# Swapping side chains in a minibinder against TRM112-like protein

The starting design is a 63-residue helical minibinder that lays its second and third helices against the multifunctional methyltransferase subunit TRM112-like protein.

Target: MKLLTHNMLTSHVKGVTKGYPLLIKATEVKVSEVEFNPNFVSRMIPKLEWSALVQAADGLGHLQDLPAELVTDYENNEDFLRKVHRVLLEVEVLEGCLQCPESGREFPISRGVPNMLLNEDEA

Starting binder: DEAERLAKEFKKLLKDDDLSDELREFAKDIYKIFIKVYKSDNFTEAHEKFFKSRLRILIDFAN

The two are predicted to dock like this:
Amino acid sequence: MKLLTHNMLTSHVKGVTKGYPLLIKATEVKVSEVEFNPNFVSRMIPKLEWSALVQAADGLGHLQDLPAELVTDYENNEDFLRKVHRVLLEVEVLEGCLQCPESGREFPISRGVPNMLLNEDEA
Amino acid sequence: DEAERLAKEFKKLLKDDDLSDELREFAKDIYKIFIKVYKSDNFTEAHEKFFKSRLRILIDFAN
Repeated sequence: MKLLTHNMLTSHVKGVTKGYPLLIKATEVKVSEVEFNPNFVSRMIPKLEWSALVQAADGLGHLQDLPAELVTDYENNEDFLRKVHRVLLEVEVLEGCLQCPESGREFPISRGVPNMLLNEDEA
Repeated sequence: DEAERLAKEFKKLLKDDDLSDELREFAKDIYKIFIKVYKSDNFTEAHEKFFKSRLRILIDFAN
């Protein structure tokens, strides 16, 4: 699971009003090179929940490259865009779980794919 | 069936030759999560609302 994907996931357990962001409990993390596209990164940034990305990166030990608040004029700041690219696309959680912050429900991550399936009583 | 319509829309998006490689990989990652739930016999209304909204984000980014 890339942190871009994590930013888009919420808990859907019955009675949960806001299960976001999901807490990452990683047991295996892979860092790999992904070709840098500054246009993709700069266009993706306004679609992100920035505080959730920073929190996830901190929990995985990749916080040092991201400010707590989004910088102004980031589109012209290649060094910043490369830092976002690294955190957003190059960090991958292969094994672990995602935990709903409200209900405590855990969704397993296996081979980089979170399983968001609900039990019958959770729907 | 709304889940089947979502699956067809995802497949249509993933077949679009004009997608950037980055957007295609992002859409594939969302689809892997979707298809695991869709292939279960427990695809809920909450799942439908969620994946509809994520698919809209992907389509908006593609345009």

On the binder's helix 2, E22 hydrogen-bonds to target N37, F26 sits against target L4, M8 and M44, and I33 and V37 meet the target loop around M116. On helix 3, F50 covers target M8, L9 and H12, H47 and R54 hydrogen-bond to target backbone, and F61 rests on the target helix carrying F40 and R43.

All structures and binding outcomes here are computational estimates, and none has been measured. Each candidate is built on the best design so far, the incumbent, and compared with it. Swaps always refer to binder residues.

## 1. F50→K

F50, on helix 3, packs against target M8, L9 and H12. With F50→K, the complex is predicted to form far less readily.

The lysine keeps only the contact with H12. A flexible, charged chain is probably a poor substitute for a ring that covers methionine and leucine. The starting design remains the incumbent.

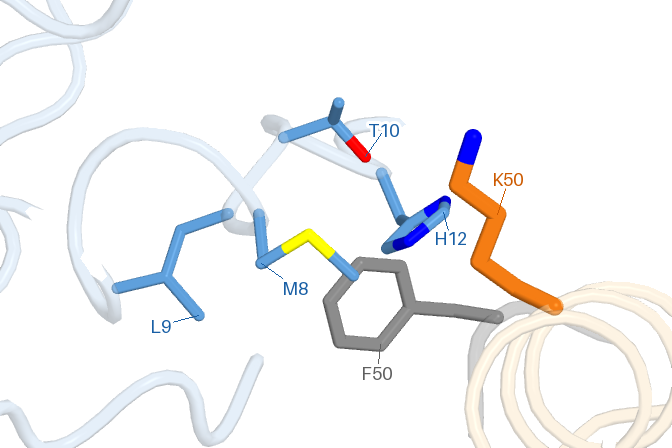
F50→K beside target M8, L9, T10 and H12, with the old side chain gray, the new one orange and target residues blue. Here and below, any dashes link polar atoms that lie close in one sampled model; the discussion ignores those that don't recur across predictions.

## 2. F43→M

Binder F43 lies in the loop between helices 2 and 3 and has no consistent contact with the target. In the prediction, F43→M seems to help.

The methionine makes no lasting contact either, though binder H47 now packs on target H12. The loop may be seating helix 3 differently, but the contacts don't really explain the gain. The swap is carried forward.

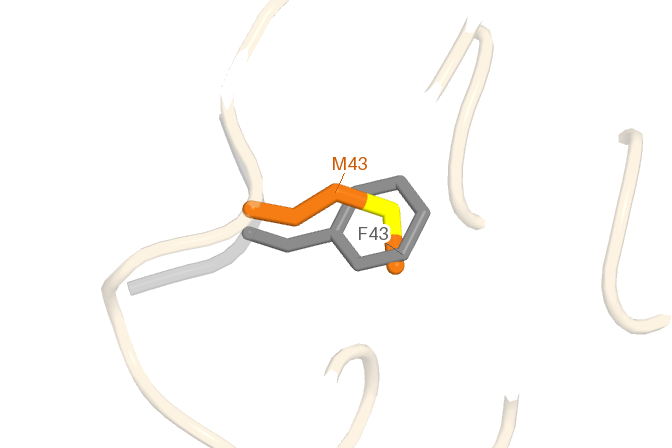
F43→M, with no target residue near enough to be drawn.

## 3. F26→I

F26, on helix 2, lies against target L4, M8 and M44. The predicted call on F26→I is worse.

Isoleucine touches target K2 and L4 but misses both methionines. Binder V37 also loses target M116, and F50 loses M8, while a few contacts appear elsewhere, including a hydrogen bond from D29 to target T5. The shorter, branched side chain likely cannot span the patch that the ring covers. F26 stays.

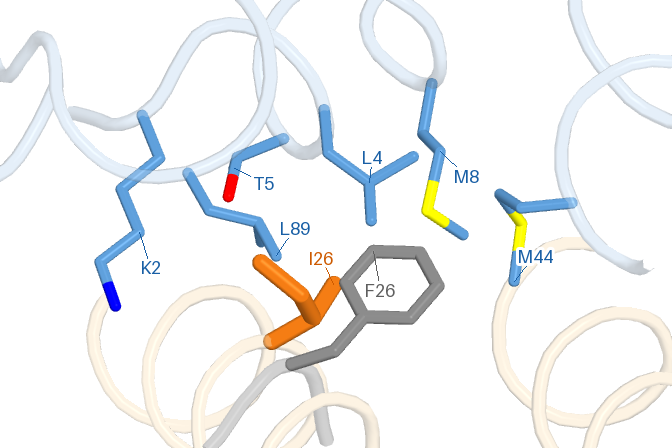
F26→I among target K2, L4, T5, M8, M44 and L89.

## 4. A46→R

A46, on helix 3, only grazes target H12. Given A46→R, the model expects improved binding.

Arginine packs properly against H12, and in models of the resulting design it also hydrogen-bonds to the backbone of target H12 and V16. Its length and hydrogen-bond donors plausibly suit a loop that alanine can hardly reach. The incumbent now carries M43 and R46.

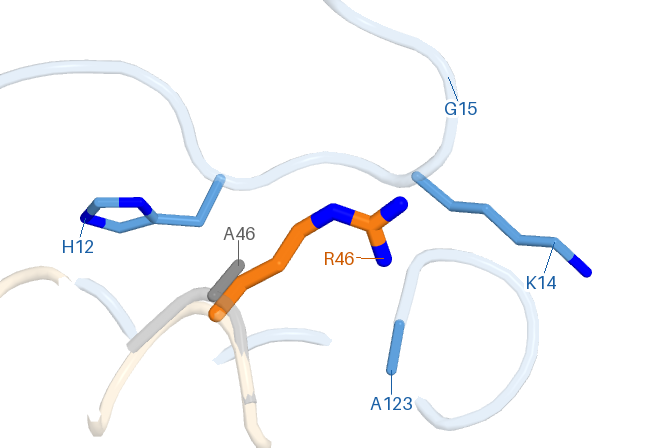
A46→R near target H12, K14, G15 and A123.

## 5. K36→L/F61→L

In the incumbent, K36 on helix 2 just brushes target L117. F61, near the end of helix 3, packs on target F40, R43, M44 and K47, with a backbone hydrogen bond to R43. The binder bearing K36→L/F61→L is predicted to outperform the incumbent.

L36 packs on target N115, and L61 keeps R43, M44 and the hydrogen bond. Elsewhere, binder F26 reaches target F40, D29 forms a salt bridge with target K2, and the D60 backbone bonds to target R43. A smaller residue at 61 may let the helices settle closer, but neither swap is tested alone, so the credit belongs to the pair. Both are carried forward.

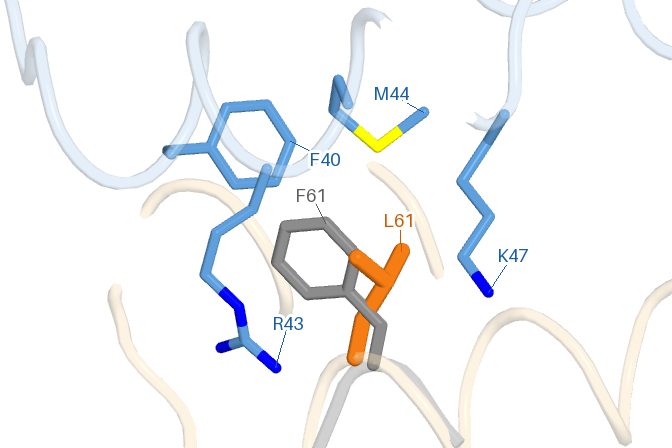
F61→L against target F40, R43, M44 and K47.

## 6. S20→E

S20, in the loop before helix 2, has no stable contact with the target. S20→E comes out as no change from the incumbent in predicted binding.

The glutamate hydrogen-bonds to target N37, packs on F40 and forms a salt bridge with R43. Meanwhile, binder F26 loses F40 and D60 loses its backbone bond to R43. The gains and losses may cancel, and exposed salt bridges often add little because water competes for both charges. The swap is not kept.

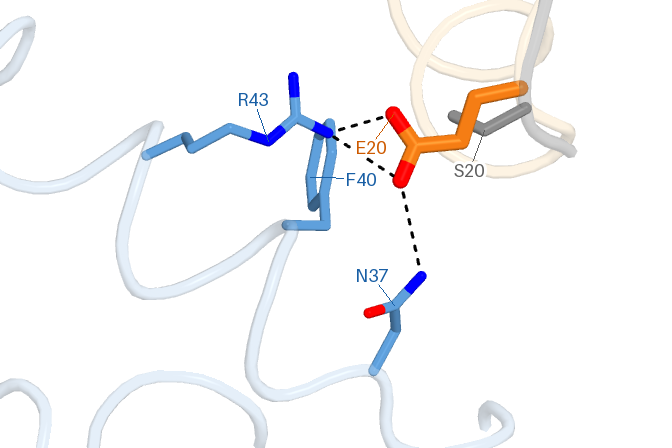
S20→E near target N37, F40 and R43.

## 7. S20→E/F50→Y

Here S20, still off the target, changes along with F50, which in the incumbent covers target M8, L9, T10 and H12. With S20→E/F50→Y, the complex is expected to form less readily.

E20 again pairs with target N37 and R43. Y50 hydrogen-bonds to the M8 backbone but no longer packs on T10. Binder F26 loses target F40, and D60 loses its links to target R43 and K47. Since S20→E alone is neutral, suspicion falls on the tyrosine. Neither swap is kept.

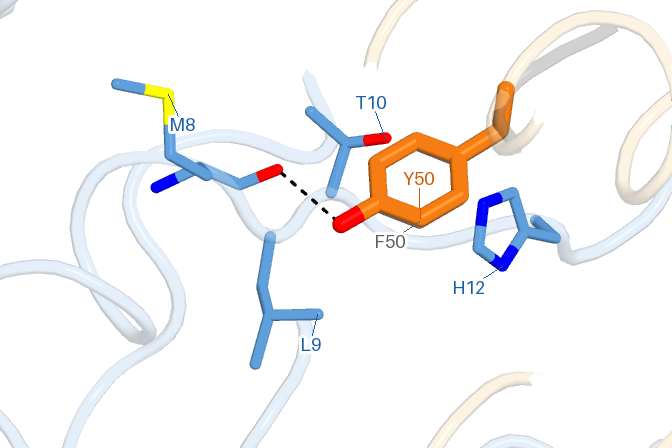
F50→Y beside target M8, L9, T10 and H12.

## 8. F26→L/F50→Y

F26 now spans target L4, M8, F40 and M44, while F50 covers the stretch from M8 to H12. The F26→L/F50→Y change seems to hurt predicted binding.

Leucine holds only L4 and M8, and tyrosine again trades T10 packing for a bond to the M8 backbone. Binder I57 picks up target M8, but the salt bridge from D29 to target K2 goes. Both swaps reduce packing, and this candidate alone cannot divide the blame. The incumbent stands.

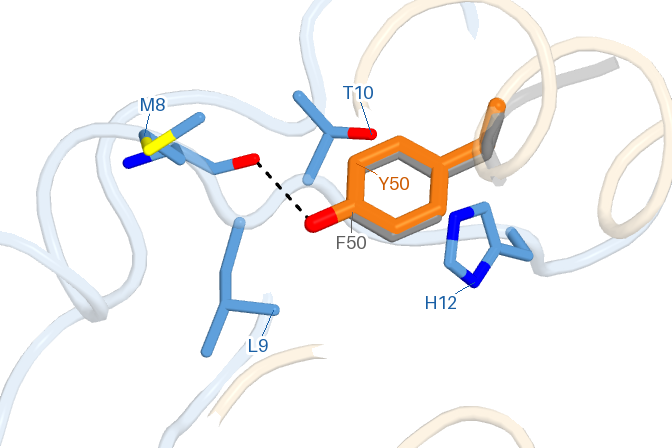
F50→Y, one swap of the pair, with target M8, L9, T10 and H12.

## 9. F50→Y

This time the ring over target M8, L9, T10 and H12 is the only thing changed. For F50→Y, the computed call is worse.

Tyrosine makes its hydrogen bond to the M8 backbone and drops T10, while binder R46 loses its bonds to the backbone of target H12 and V16. The hydroxyl thus carries a cost of its own, perhaps because accommodating it shifts the ring and disturbs the neighboring arginine. F50 stays.

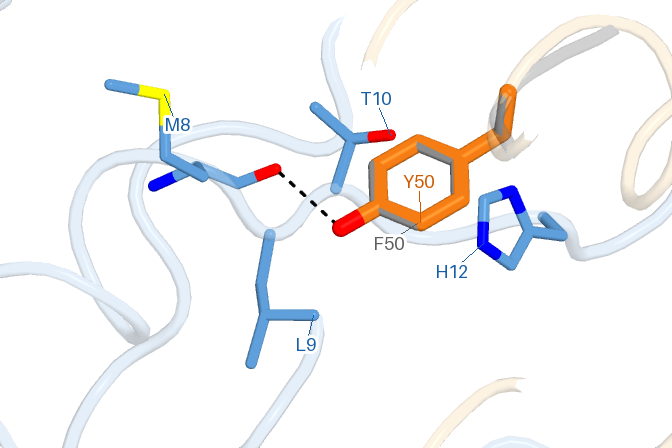
F50→Y alone, next to target M8, L9, T10 and H12.

## 10. K32→R

K32, on helix 2, leans on target V113. Given K32→R, the model expects essentially unaltered binding.

Arginine leans on the same valine. Both residues offer a long aliphatic stem and a positive tip, and the stem is probably all that this contact uses. The incumbent keeps its lysine.

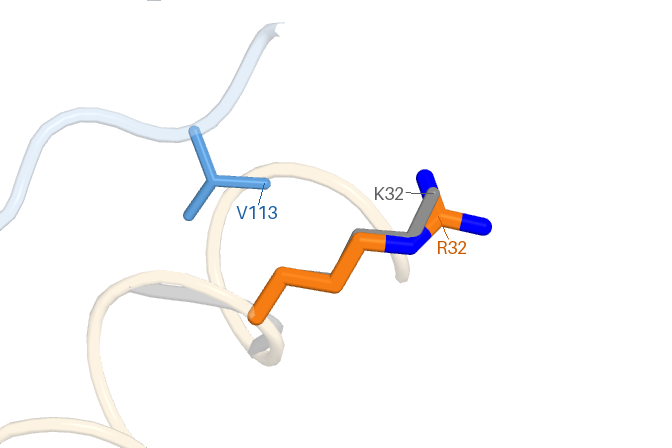
K32→R beside target V113.

## 11. F26→L

F26, which bridges target L4 and M8 to F40 and M44, now changes by itself. The binder bearing F26→L is predicted to underperform the incumbent.

Leucine keeps L4 and M8 but gives up F40 and M44. Binder I30 and I57 pick up target M8, and R46 gains target K14 while losing its bond to V16. As with isoleucine, being hydrophobic seems insufficient without the reach of the ring. The swap is dropped.

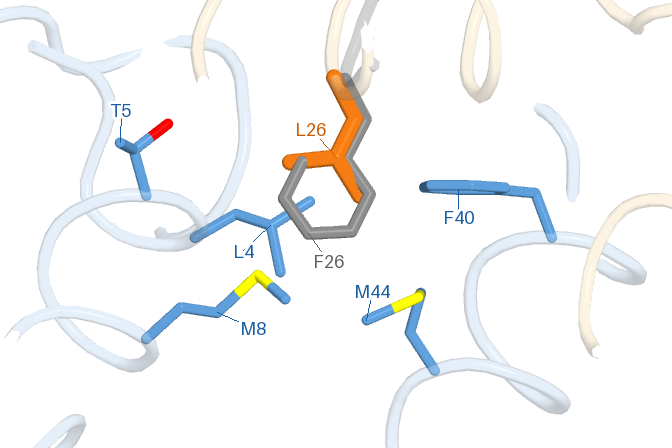
F26→L among target L4, T5, M8, F40 and M44.

## 12. V37→N

Binder V37, on helix 2, packs on target M116 and L117. V37→N registers as a regression from the incumbent in predicted binding.

The asparagine touches only L117. Binder D29 loses its salt bridge, and R46 exchanges its bond to the target V16 backbone for one to V13. A polar amide probably fits badly against these nonpolar side chains, where it gains no hydrogen bond to repay the loss of water. Valine stays.

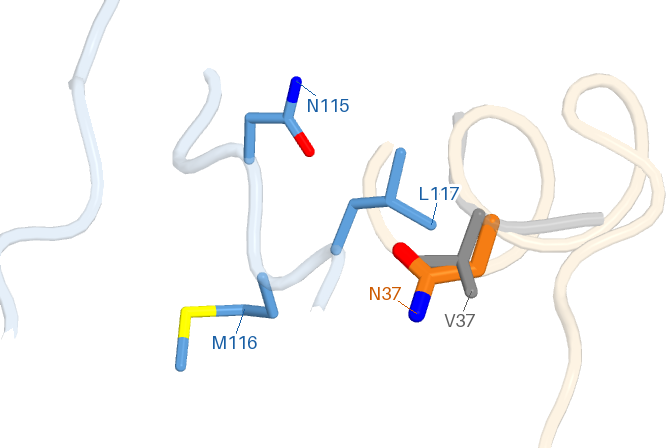
V37→N near target N115, M116 and L117.

## 13. F50→Y/I57→R

F50 sits on its patch from target M8 to H12, and I57, farther along helix 3, makes only glancing contact with target M8 and K47. With F50→Y/I57→R, the complex is predicted to form about as readily as before.

Y50 shifts off M8 and L9, packing on T10 and H12 and bonding to the T10 backbone. R57 packs on M8 and bonds to the K47 backbone. Binder R46 gains target K14 and L118, while F26 trades F40 and M44 for T5 and D29 loses its salt bridge. Because F50→Y alone hurts, the arginine appears to compensate, although it is never tested by itself. The incumbent is unchanged.

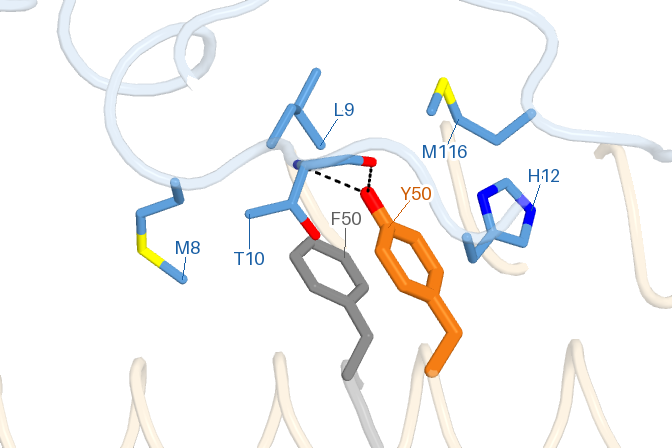
F50→Y with target M8, L9, T10, H12 and M116.

## 14. L61→Y

L61 packs on target R43 and M44, with a backbone hydrogen bond to R43. By the model's estimate, L61→Y seems to hurt.

Tyrosine keeps those contacts, adds packing on target F40 and K47, and bonds to the F40 backbone. However, binder F26 loses F40, D29 loses K2, and D60 loses its bond to R43, the very contacts that arrived with K36→L/F61→L. A large ring here may gain locally at the expense of the wider fit. L61 stays.

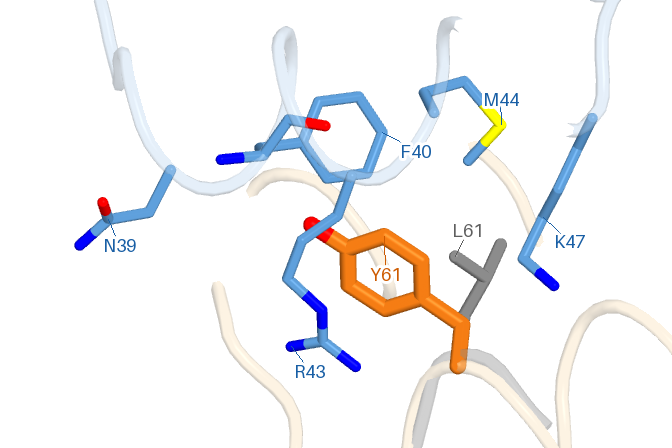
L61→Y against target N39, F40, R43, M44 and K47.

## 15. L23→I

L23, early in helix 2, touches target F40. The predicted call on L23→I is no real difference.

Isoleucine touches F40 too, although binder F26 loses its own contact with that ring. Either aliphatic shape seems adequate here, and losing that F26 contact alone need not be costly. The incumbent keeps L23.

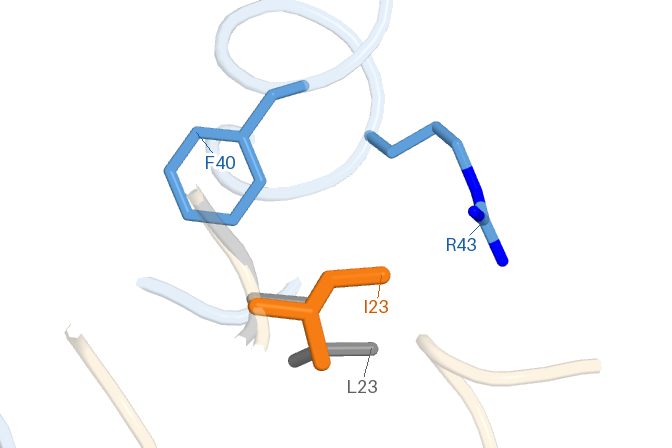
L23→I beside target F40 and R43.

## 16. F26→L/H47→D

F26 covers target L4, M8, F40 and M44. Binder H47, on helix 3, packs on target H12 and L118 and hydrogen-bonds to the M116 backbone. Given F26→L/H47→D, the model expects greatly diminished binding.

L26 again holds only L4 and M8. D47 hydrogen-bonds to H12 but loses the packing and the M116 bond, and binder D29 and R46 lose their links to target K2 and V16. The drop exceeds that of F26→L alone, which implicates the aspartate, at least in this pairing. It is shorter than histidine and cannot normally donate a hydrogen bond to a backbone carbonyl. Neither swap is kept.

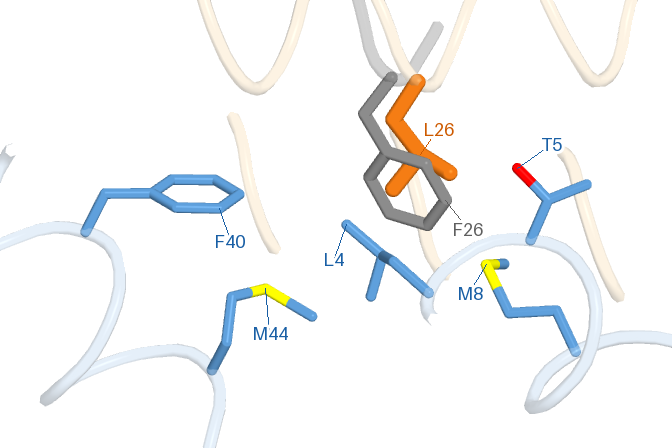
F26→L, one swap of the pair, with target L4, T5, M8, F40 and M44.

## 17. N42→F

N42, in the loop after helix 2, makes only marginal contact with target L117 in the incumbent. The binder bearing N42→F is predicted to perform much like the incumbent.

Phenylalanine rests against target E120. A charged residue at the rim likely offers the ring little hydrophobic surface to bury. N42 stays.

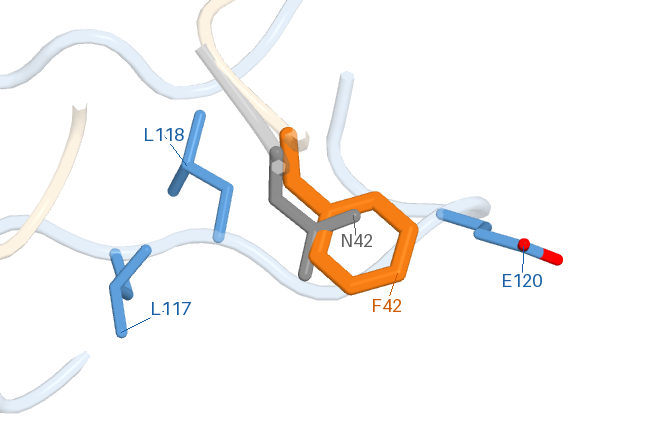
N42→F near target L117, L118 and E120.

## 18. T44→W

Binder T44, in the same loop, packs on A123 at the target's C-terminus. T44→W comes out as a predicted regression from the incumbent.

Tryptophan finds no partner beyond A123, while binder F26, D29 and R46 lose their contacts with target F40, K2 and V16, respectively. The bulk may disturb the loop or the start of helix 3, though the local contacts give no clear cause. Threonine stays.

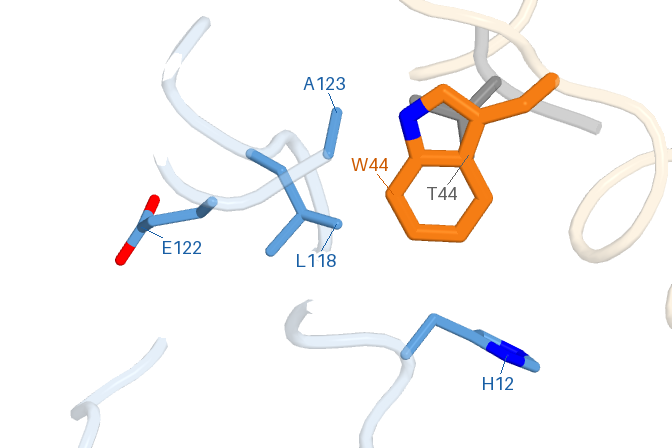
T44→W near target H12, L118, E122 and A123.

## 19. E22→V/F26→I

E22, on helix 2, hydrogen-bonds to target N37 and packs on N37 and F40. One turn along, F26 covers target L4, M8, F40 and M44. With E22→V/F26→I, the complex is predicted to form far less readily.

V22 packs on target N37, F40 and L89 but cannot make the hydrogen bond. I26 touches K2, L4 and L89, abandoning M8, F40 and M44, and binder D21 ends up near the like-charged target E35. F26→I already hurts on an earlier incumbent, and the lost bond and charge repulsion plausibly add to that, but E22→V is never tested alone. Neither swap is kept.

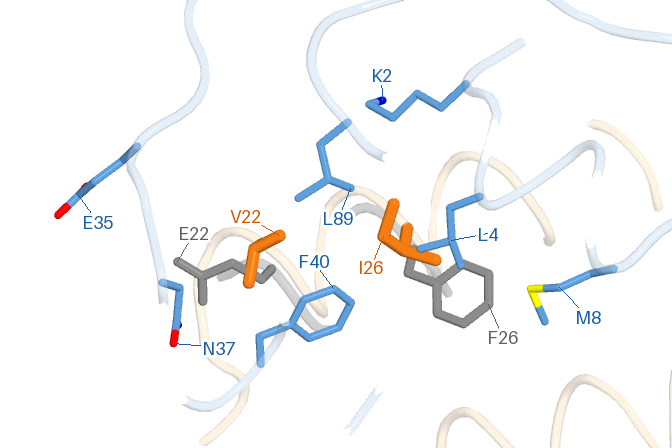
E22→V/F26→I among target K2, L4, M8, E35, N37, F40 and L89.

## The resulting design and what the target wants

The best design overall is candidate 5, carrying K36→L/F43→M/A46→R/F61→L. Its predicted binding is far better than the starting design's, and its interface is modelled with confidence.

Final binder: DEAERLAKEFKKLLKDDDLSDELREFAKDIYKIFILVYKSDNMTERHEKFFKSRLRILIDLAN

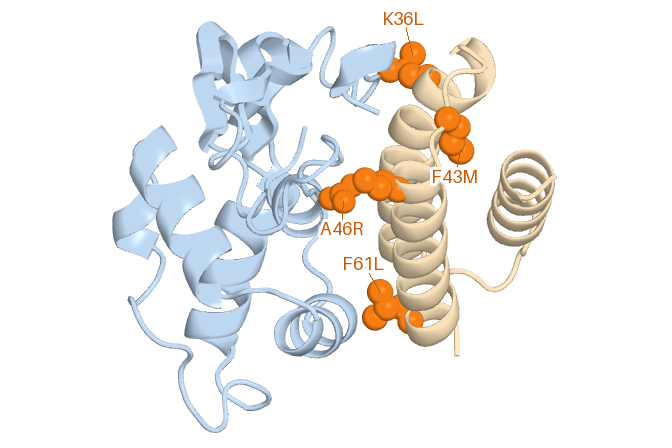
The final complex, with the target pale blue, the binder pale orange and the side chains that differ from the start shown as orange spheres.

The predictions favor phenylalanine at binder positions 26 and 50, on the hydrophobic surface around target M8. F26 has the reach to link target L4 and M8 with F40 and M44, which leucine and isoleucine lack. At 50, lysine is very costly, and tyrosine breaks even only alongside R57.

Along the target loop around M116 and L117, the models favor nonpolar valine over asparagine at binder position 37, with I33 packing nearby. Near target H12, they favor a long arginine at 46 and, on the evidence of a paired swap, histidine over aspartate at 47. At 61 they prefer leucine to tyrosine, with L61 and L36 earning their places together. M43 helps for reasons that remain unclear. Binder E22, D29, R54 and D60 supply polar links to target N37, K2, the M8 backbone and K47, respectively, though none is tested in isolation.

Positions 20, 23, 32 and 42 tolerate the swaps tried without a predicted gain. The predictions argue against shrinking the ring at 26, putting polar groups on the hydrophobic patches, and adding large aromatics at 44 or 61. They also give no automatic reward for a new hydrogen bond or salt bridge, so check what the rest of the interface gives up to make it.